The starting design is a nanobody directed at ribosome-associated protein Y from Bdellovibrionales, and it sits with all three CDR loops against a mostly helical surface. All structures and effects described here are computed predictions, not measurements, and real binding may differ.

Target: MKLNYTFKHLDHSESLETYTEERMAEVGRFLLREGYGNVYFSKVKNEFCVEISVNTREKYFKATAYGPDVYGAVDACAEKMEKQFLKTNKQYKDHKKPELTKGARQETFSRWKKAA

Starting design: QVQLVETGGGLVQPGGSLRLSCTASGFNSLLYLDNWVRQAPGKGLEWLSGIRGVDGKTYYADSVKGRFTISRDNAKNTLYLQMNSLQPDDTAVYFCAKGRTYRGGSIGDPSAMDYWGQGTQVTVSS

Backbone model:
């Protein structure tokens, strides 16, 4: 998953981008559709805010977290995002169909029809 | 698979110094804290120090602050603990361990550590 980063009221940090990329790669394995993310970092006084949004063709996901440690806030966002991805996966599995690509679905769909 | 191997333990006189090493294999993640933890005879696990993978920030238990120094050589994938002013109550098996920085609660919770070495004995005695 590709991530775009925005920093407001704090300096750019390659370490923070690399940490966020690695952390979000872990949760991205639960994302069944291709998507891209936007990551927003901000700081007011001694508190960091991290906002992560992920767009796919079918769904939009967003998580926000605050804290005195920006890496801790990234982890909190990632945990929230993981829960949302897993909830969406359950919805896909509740649709009782073979897992098909658009093209492959046309060619193999008749084999999955119920014998009726 | 991650493997952690401690070396550098041994017998030292009170007031002496030792440097422990922990070589890691099969592992390269910025999400982890590298830690030293010890267990004295008949006691529970005591977290001593940690170094954060992403930026090298260091953490120390009050019991060892000022006497012990944690460091890491990223090129060798090796974690170090320099121990100075050793006393008999520092006698323990010393472990290196890796855990997520923010999983399982506070920094240094031994129950939140995912990977452990086999340990190296440090004995401080006359």
């Amino acid at each position: 998953m590709k991530l775009n980063y925005t920093f407001k009221h704090l300096d750019h940090s390659e370490s923070l981008e690399t940490y966020t990329e690695e952390r979000m790669a872990e949760v991205g394995r639960f994302l069944l559709r291709e998507g891209y993310g936007n990551v927003y970092f901000s700081k007011v006084k001694n508190e960091f805010c991290v906002e992560i949004s992920v767009n796919t063709r079918e769904k939009y996901f967003k998580a926000t977290a605050y804290g005195p440690d920006v890496y801790g806030a990234v982890d909190a966002c990632a945990e929230k995002m993981e829960k949302q991805f897993l909830k969406t996966n359950k919805q896909y599995k509740d649709h009782k169909k073979p897992e098909l690509t658009k093209g492959a679905r046309q060619e193999t769909f008749s084999r999955w029809k119920k014998a009726a | 698979q991650v493997q952690l191997v401690e070396t550098g333990g041994g017998l030292v006189q009170p007031g002496g110094s030792l440097r422990l090493s922990c070589t890691a294999s099969g592992f390269n993640s910025l999400l982890y804290l590298d830690n030293w933890v010890r267990q004295a005879p008949g006691k529970g696990l005591e977290w001593l120090s940690g170094i954060r993978g992403v930026d090298g920030k260091t953490y120390y238990a009050d019991s060892v602050k000022g006497r012990f120094t944690i460091s890491r050589d990223n090129a060798k994938n090796t974690l170090y603990l320099q121990m100075n002013s050793l006393q008999p109550d520092d006698t323990a098996v010393y472990f290196c361990a890796k855990g997520r920085t923010y999983r399982g609660g506070s920094i240094g919770d031994p129950s939140a550590m995912d990977y452990w070495g086999q340990g190296t004995q440090v004995t401080v005695s006359s």

Numbering is sequential along each chain, with no antibody scheme, and residues belong to the binder unless marked as the target's. In CDR1, S29 and the backbone of L30 hydrogen bond to target E22, L30 rests on target T18, and L31 lies across target Y19, E22, R23 and E26. In CDR2, R52 forms a salt bridge with target D69, and V54 touches target Y19 and Y71. In CDR3, R100 pairs with target E26 close to the positive target R23, and Y102 leans on target D75. Each variant is compared with the parent sequence, the best design so far.

## Position 102

Problem: Y102 rests against target D75. What happens with Y to L at position 102?

Solution: The variant ranks worse, and Y102 stays. No reliable pose emerges, but leucine may be a poor stand-in for a broad ring with a polar tip beside an acidic residue.

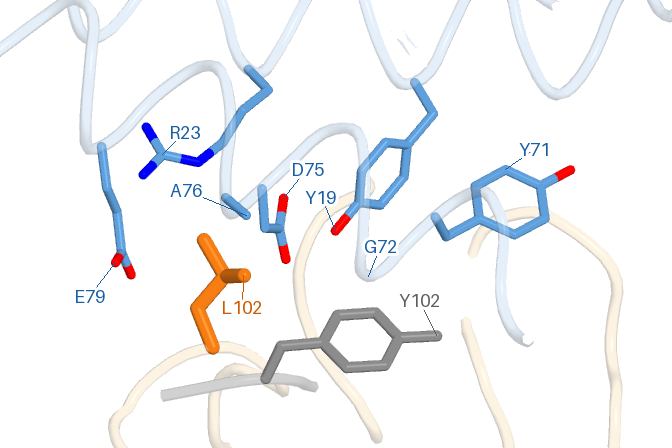
Y to L at position 102 is laid onto the parent pose, with the old side chain gray, the new one orange and target residues, including Y71, G72 and D75, blue. Here and below, any dashes link polar atoms that lie close in one sampled model; the text follows the consensus of the predictions, so the two can differ.

## Position 100

Problem: R100 is attracted to target E26 but shares the charge of nearby target R23. How does Y fare in R to Y at position 100?

Solution: Predicted binding is essentially unchanged, and R100 stays. In a shifted pose, Y100 packs against target E26 and hydrogen bonds to it, while R103 gains a salt bridge to that glutamate and L31 loses contact with it. These exchanges may balance out.

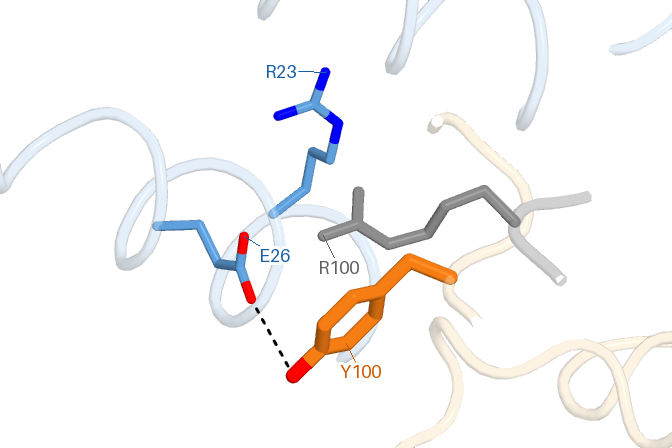
R to Y at position 100 is shown with target R23 and E26.

## Position 31

Problem: L31 touches target Y19, E22, R23 and E26. With glutamates so near, what does L to K at position 31 do?

Solution: Predicted binding is greatly reduced, and L31 is retained. The binder cannot be placed reliably. Leucine probably covers the ring and the carbon stems of these side chains, where burying a charge would be costly.

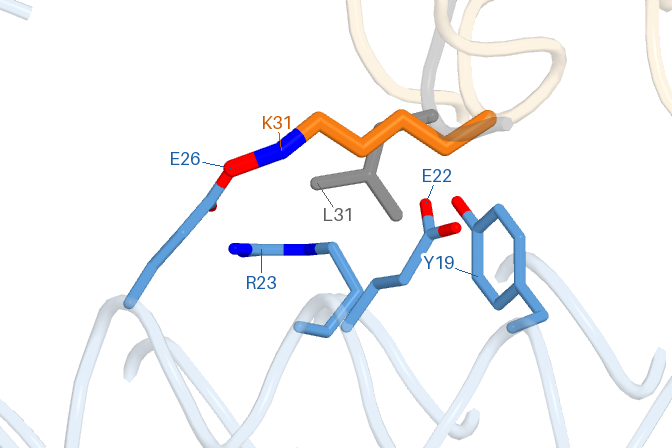
L to K at position 31 appears among target Y19, E22, R23 and E26.

## Position 52

Problem: R52 pairs with target D69. What follows from R to K at position 52, which preserves the charge?

Solution: The two rank about equally, so R52 remains. The pose is different, however, with K52 pairing with target E26. A similar rank can hide a different interface.

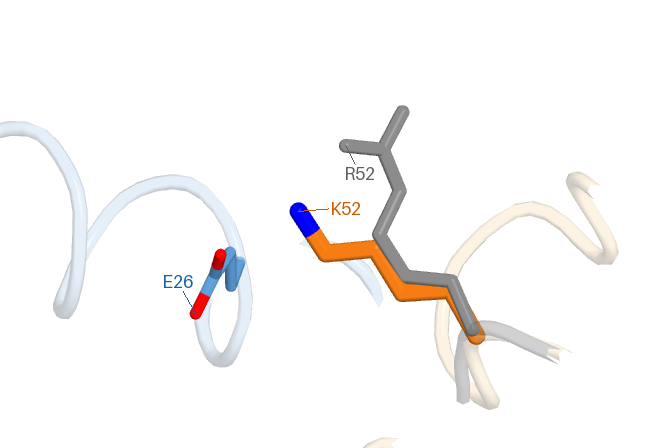
R to K at position 52 is drawn with target E26, the parent laid onto the new pose.

## Position 33

Problem: L33, in CDR1, has no consistent contact with the target. Does L to M at position 33 matter?

Solution: This variant ranks better and becomes the parent sequence. M33 has no consistent contact either, but the pose shifts. Flexible methionine might let the loop settle differently, though its contacts offer no explanation.

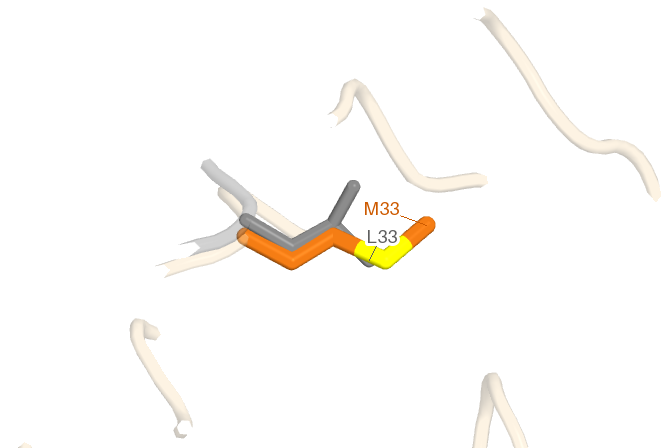
L to M at position 33 has no target residue near enough to draw.

## Position 52 again

Problem: R52 still pairs with target D69 in the new parent sequence. What about R to H at position 52?

Solution: The variant is predicted to bind far more weakly and is dropped. H52 holds no lasting contact with the target. Shorter and mostly neutral, histidine probably cannot supply the salt bridge that arginine and lysine each find.

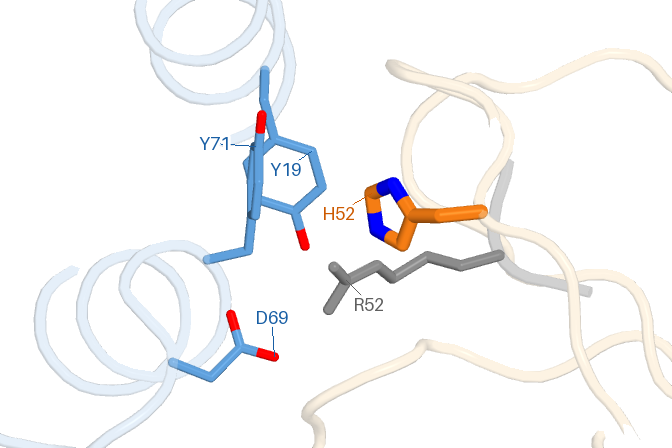
R to H at position 52 is shown with target Y19, D69 and Y71.

## Position 29

Problem: S29 hydrogen bonds to target E22. How does S to Y at position 29, a hydroxyl on a larger frame, compare?

Solution: It ranks worse, so serine stays. Y29 finds no steady partner, and the pose shifts. T101 gains a backbone hydrogen bond to target D75, but Y102 loses target D69 and Y71. The ring may be too large to put its hydroxyl where serine does.

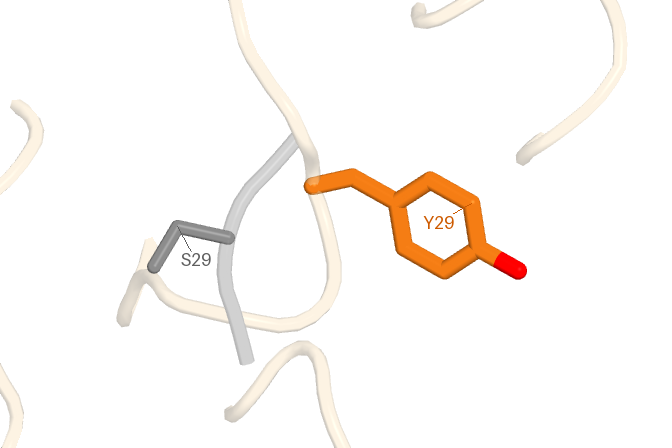
S to Y at position 29 is shown with the parent laid onto the new pose and no target residue nearby.

## Position 28

Problem: N28 adjoins the contacting part of CDR1 without steadily touching the target. What does N to T at position 28 bring?

Solution: Predicted binding is about the same, and N28 remains. Threonine also makes no regular contact, suggesting that either small polar residue serves.

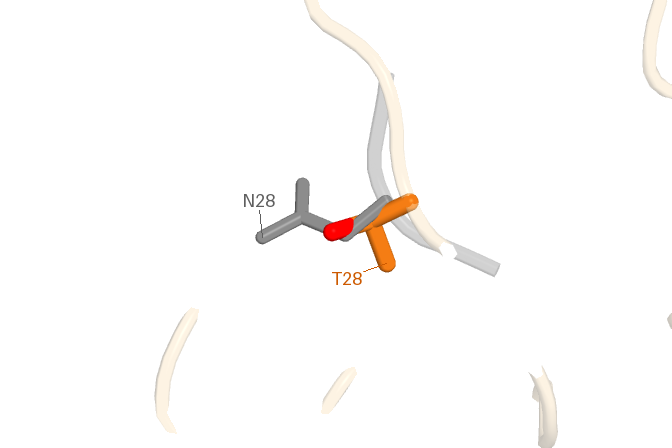
N to T at position 28 appears with no target residue in drawing range.

## Position 53

Problem: G53 lies between R52 and V54 with no steady target contact of its own. What is the effect of G to I at position 53?

Solution: Predicted binding is improved, and I53 joins M33 in the parent sequence. Isoleucine itself does not engage the target, but D55 now rests on target Y71. Replacing flexible glycine with a branched residue may hold CDR2 in a useful shape.

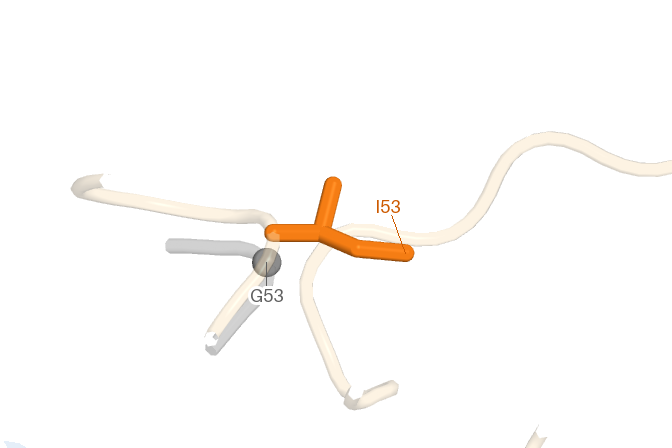
G to I at position 53 is shown with the parent laid onto the new pose and no target residue nearby.

## Position 54

Problem: V54 now touches target S15, Y19 and Y71. How does the loop take V to P at position 54?

Solution: The variant is predicted to bind more weakly, so valine stays. P54 keeps both target tyrosines but loses target S15. That loss, or proline's constraint on the backbone, may be responsible.

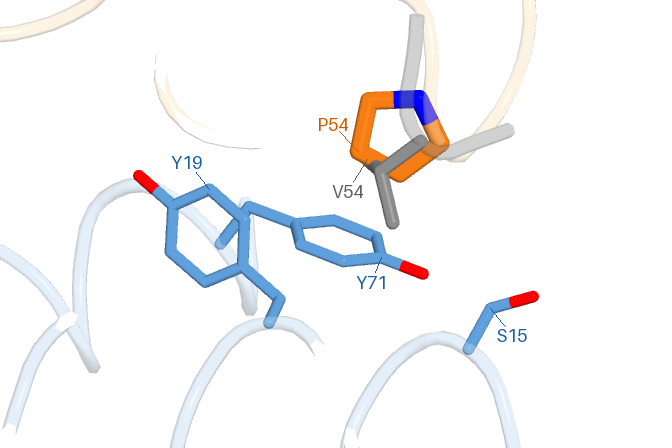
V to P at position 54 is drawn with target S15, Y19 and Y71.

## Phenylalanine at position 100

Problem: R100 still pairs with target E26 beside target R23. What should we expect from R to F at position 100?

Solution: It ranks far worse and is set aside. No dependable pose is found. Tyrosine is tolerated, albeit in an earlier parent sequence, which suggests that its hydroxyl matters as a partner for target E26.

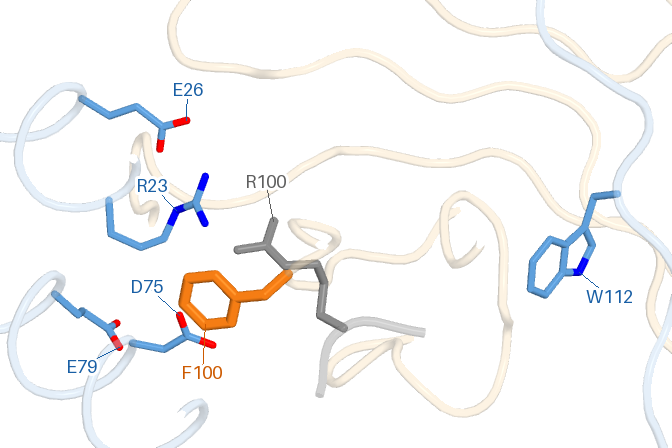
R to F at position 100 appears with target residues including R23, E26 and D75.

## Position 32

Problem: Y32 makes no persistent target contact. What comes of Y to E at position 32?

Solution: Predicted binding is sharply reduced, and Y32 is kept. The pose becomes uncertain, so contacts cannot explain the result. The ring may support the binder's own loops, or a negative charge may be unwelcome near an acidic surface.

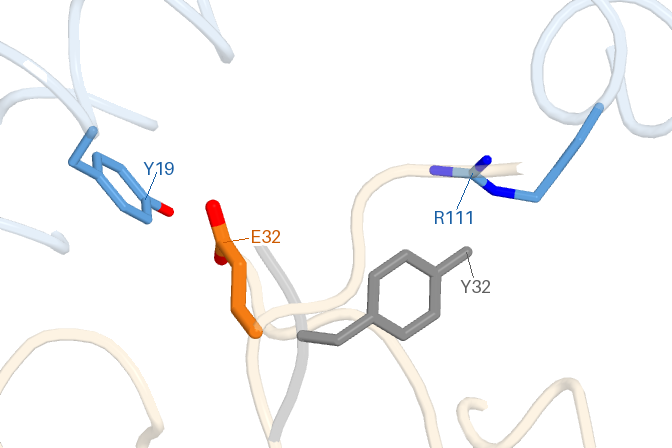
Y to E at position 32 is laid onto the parent pose with target Y19 and R111.

## Position 32 again

Problem: Y to F at position 32 removes only the hydroxyl from this residue without steady target contacts. Does the ranking move?

Solution: The variant ranks worse, and tyrosine stays. F32 likewise has no regular target partner. The milder loss than with glutamate suggests that both ring and hydroxyl contribute, perhaps within the binder.

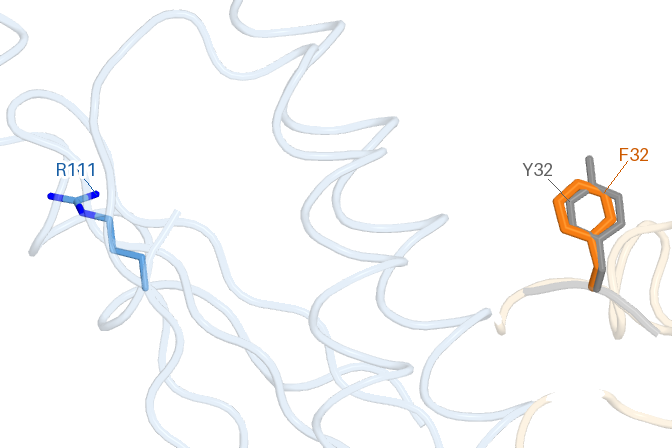
Y to F at position 32 is shown with target R111.

## Lysine at position 100

Problem: R to K at position 100 keeps the charge that pairs with target E26 near target R23. How do the two compare?

Solution: Predicted binding is reduced, so R100 remains. K100 keeps the salt bridge, but Y102 trades its contact with target Y19 and its hydrogen bond to target D69 for contacts with target R23 and E26. L30 also loses target Y19. Lysine's shorter reach may preserve the pairing at its neighbours' expense.

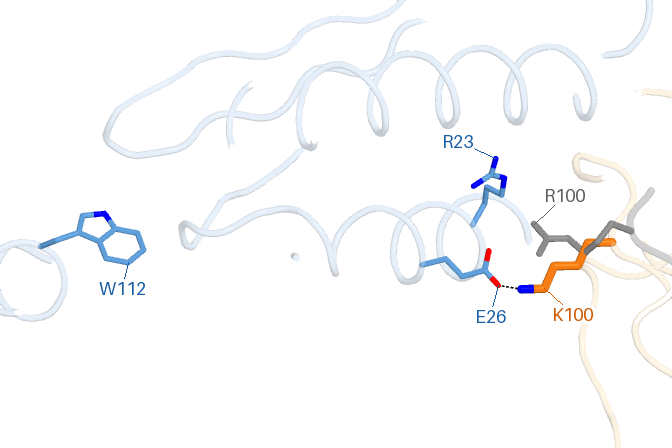
R to K at position 100 is drawn with target R23, E26 and W112.

## Position 54 again

Problem: V54 lies against target S15, Y19 and Y71. What does the extra carbon of V to I at position 54 do?

Solution: The rank is about unchanged, and V54 stays. I54 touches the same residues, while a shift in pose parts L30 from target Y19 and D55 from target Y71. The added bulk seems to fit without net benefit.

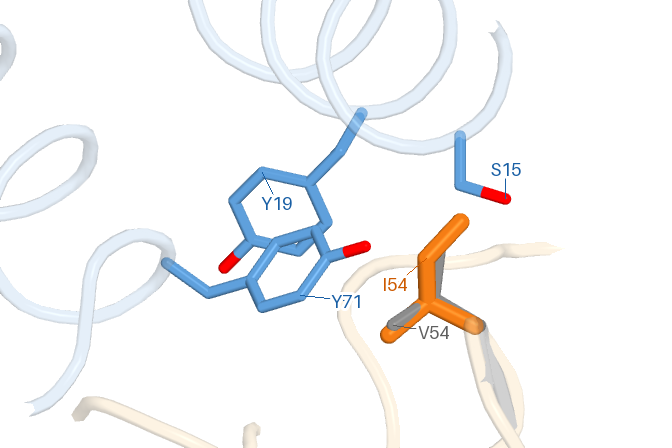
V to I at position 54 appears with target S15, Y19 and Y71, the parent laid onto the new pose.

## Position 115

Problem: Y115, at the base of CDR3, has no stable target contact. What happens with Y to F at position 115?

Solution: Predicted binding holds roughly level, and the substitution is not adopted. F115 makes no stable contact either, and D55 loses target Y71. Neither this hydroxyl nor that contact appears essential.

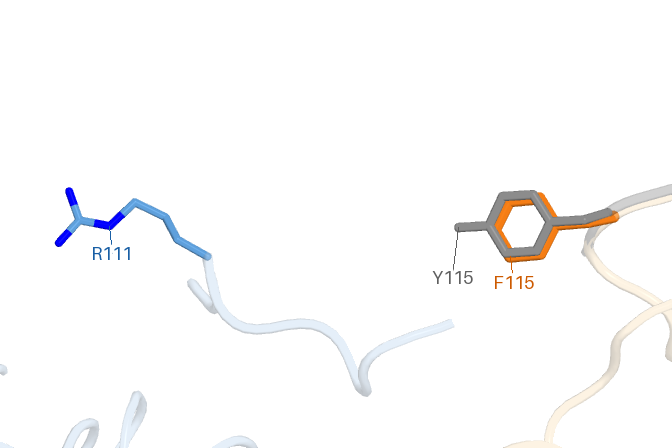
Y to F at position 115 is shown with target R111.

## Leucine at position 100

Problem: R to L at position 100 removes both the repulsion from target R23 and the salt bridge to target E26. Where does the balance fall?

Solution: The variant is predicted to bind much more weakly, and arginine is retained. There is no trustworthy pose. Like phenylalanine, leucine offers target E26 no polar group, which probably outweighs any relief from repulsion.

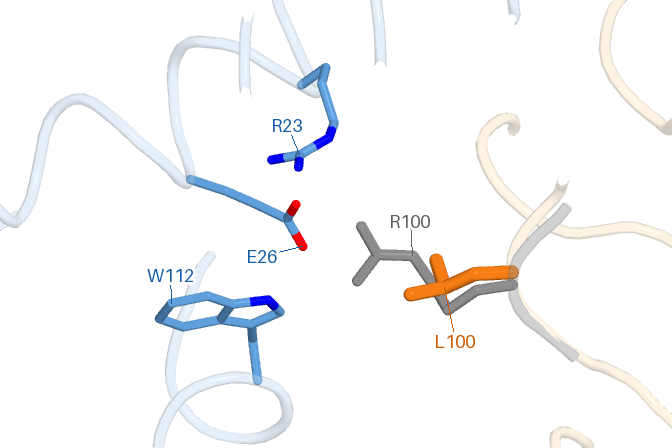
R to L at position 100 is laid onto the parent pose with target R23, E26 and W112.

## What the predictions favor

The best design carries L to M at position 33 and G to I at position 53. It ranks far better than the start, and its interface is modelled with confidence.

Best design: QVQLVETGGGLVQPGGSLRLSCTASGFNSLLYMDNWVRQAPGKGLEWLSGIRIVDGKTYYADSVKGRFTISRDNAKNTLYLQMNSLQPDDTAVYFCAKGRTYRGGSIGDPSAMDYWGQGTQVTVSS

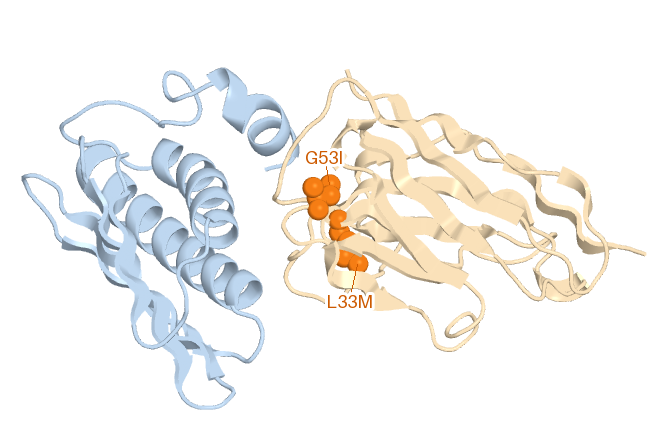
The whole complex shows the target in pale blue and the binder in pale orange, with M33 and I53 as orange spheres.

The predictions favor nonpolar side chains around target Y19: leucines at positions 30 and 31, and valine or isoleucine at 54. Polar partners surround them, with a small S29 for target E22, R52 for target D69 and R100 for target E26. Tyrosine at 100 and lysine at 52 are tolerated in the starting design, with altered poses. Y102 lies across target Y19, D69, Y71, G72 and D75, and hydrogen bonds to target D69 and the backbone of target G72. Behind the interface, Y32, M33 and I53 are preferred, possibly for shaping the loops.

The predictions argue against charge at 31 or 32, phenylalanine at 32, a bulky ring at 29, histidine at 52, proline at 54, leucine at 102, and lysine or, especially, a wholly nonpolar side chain at 100.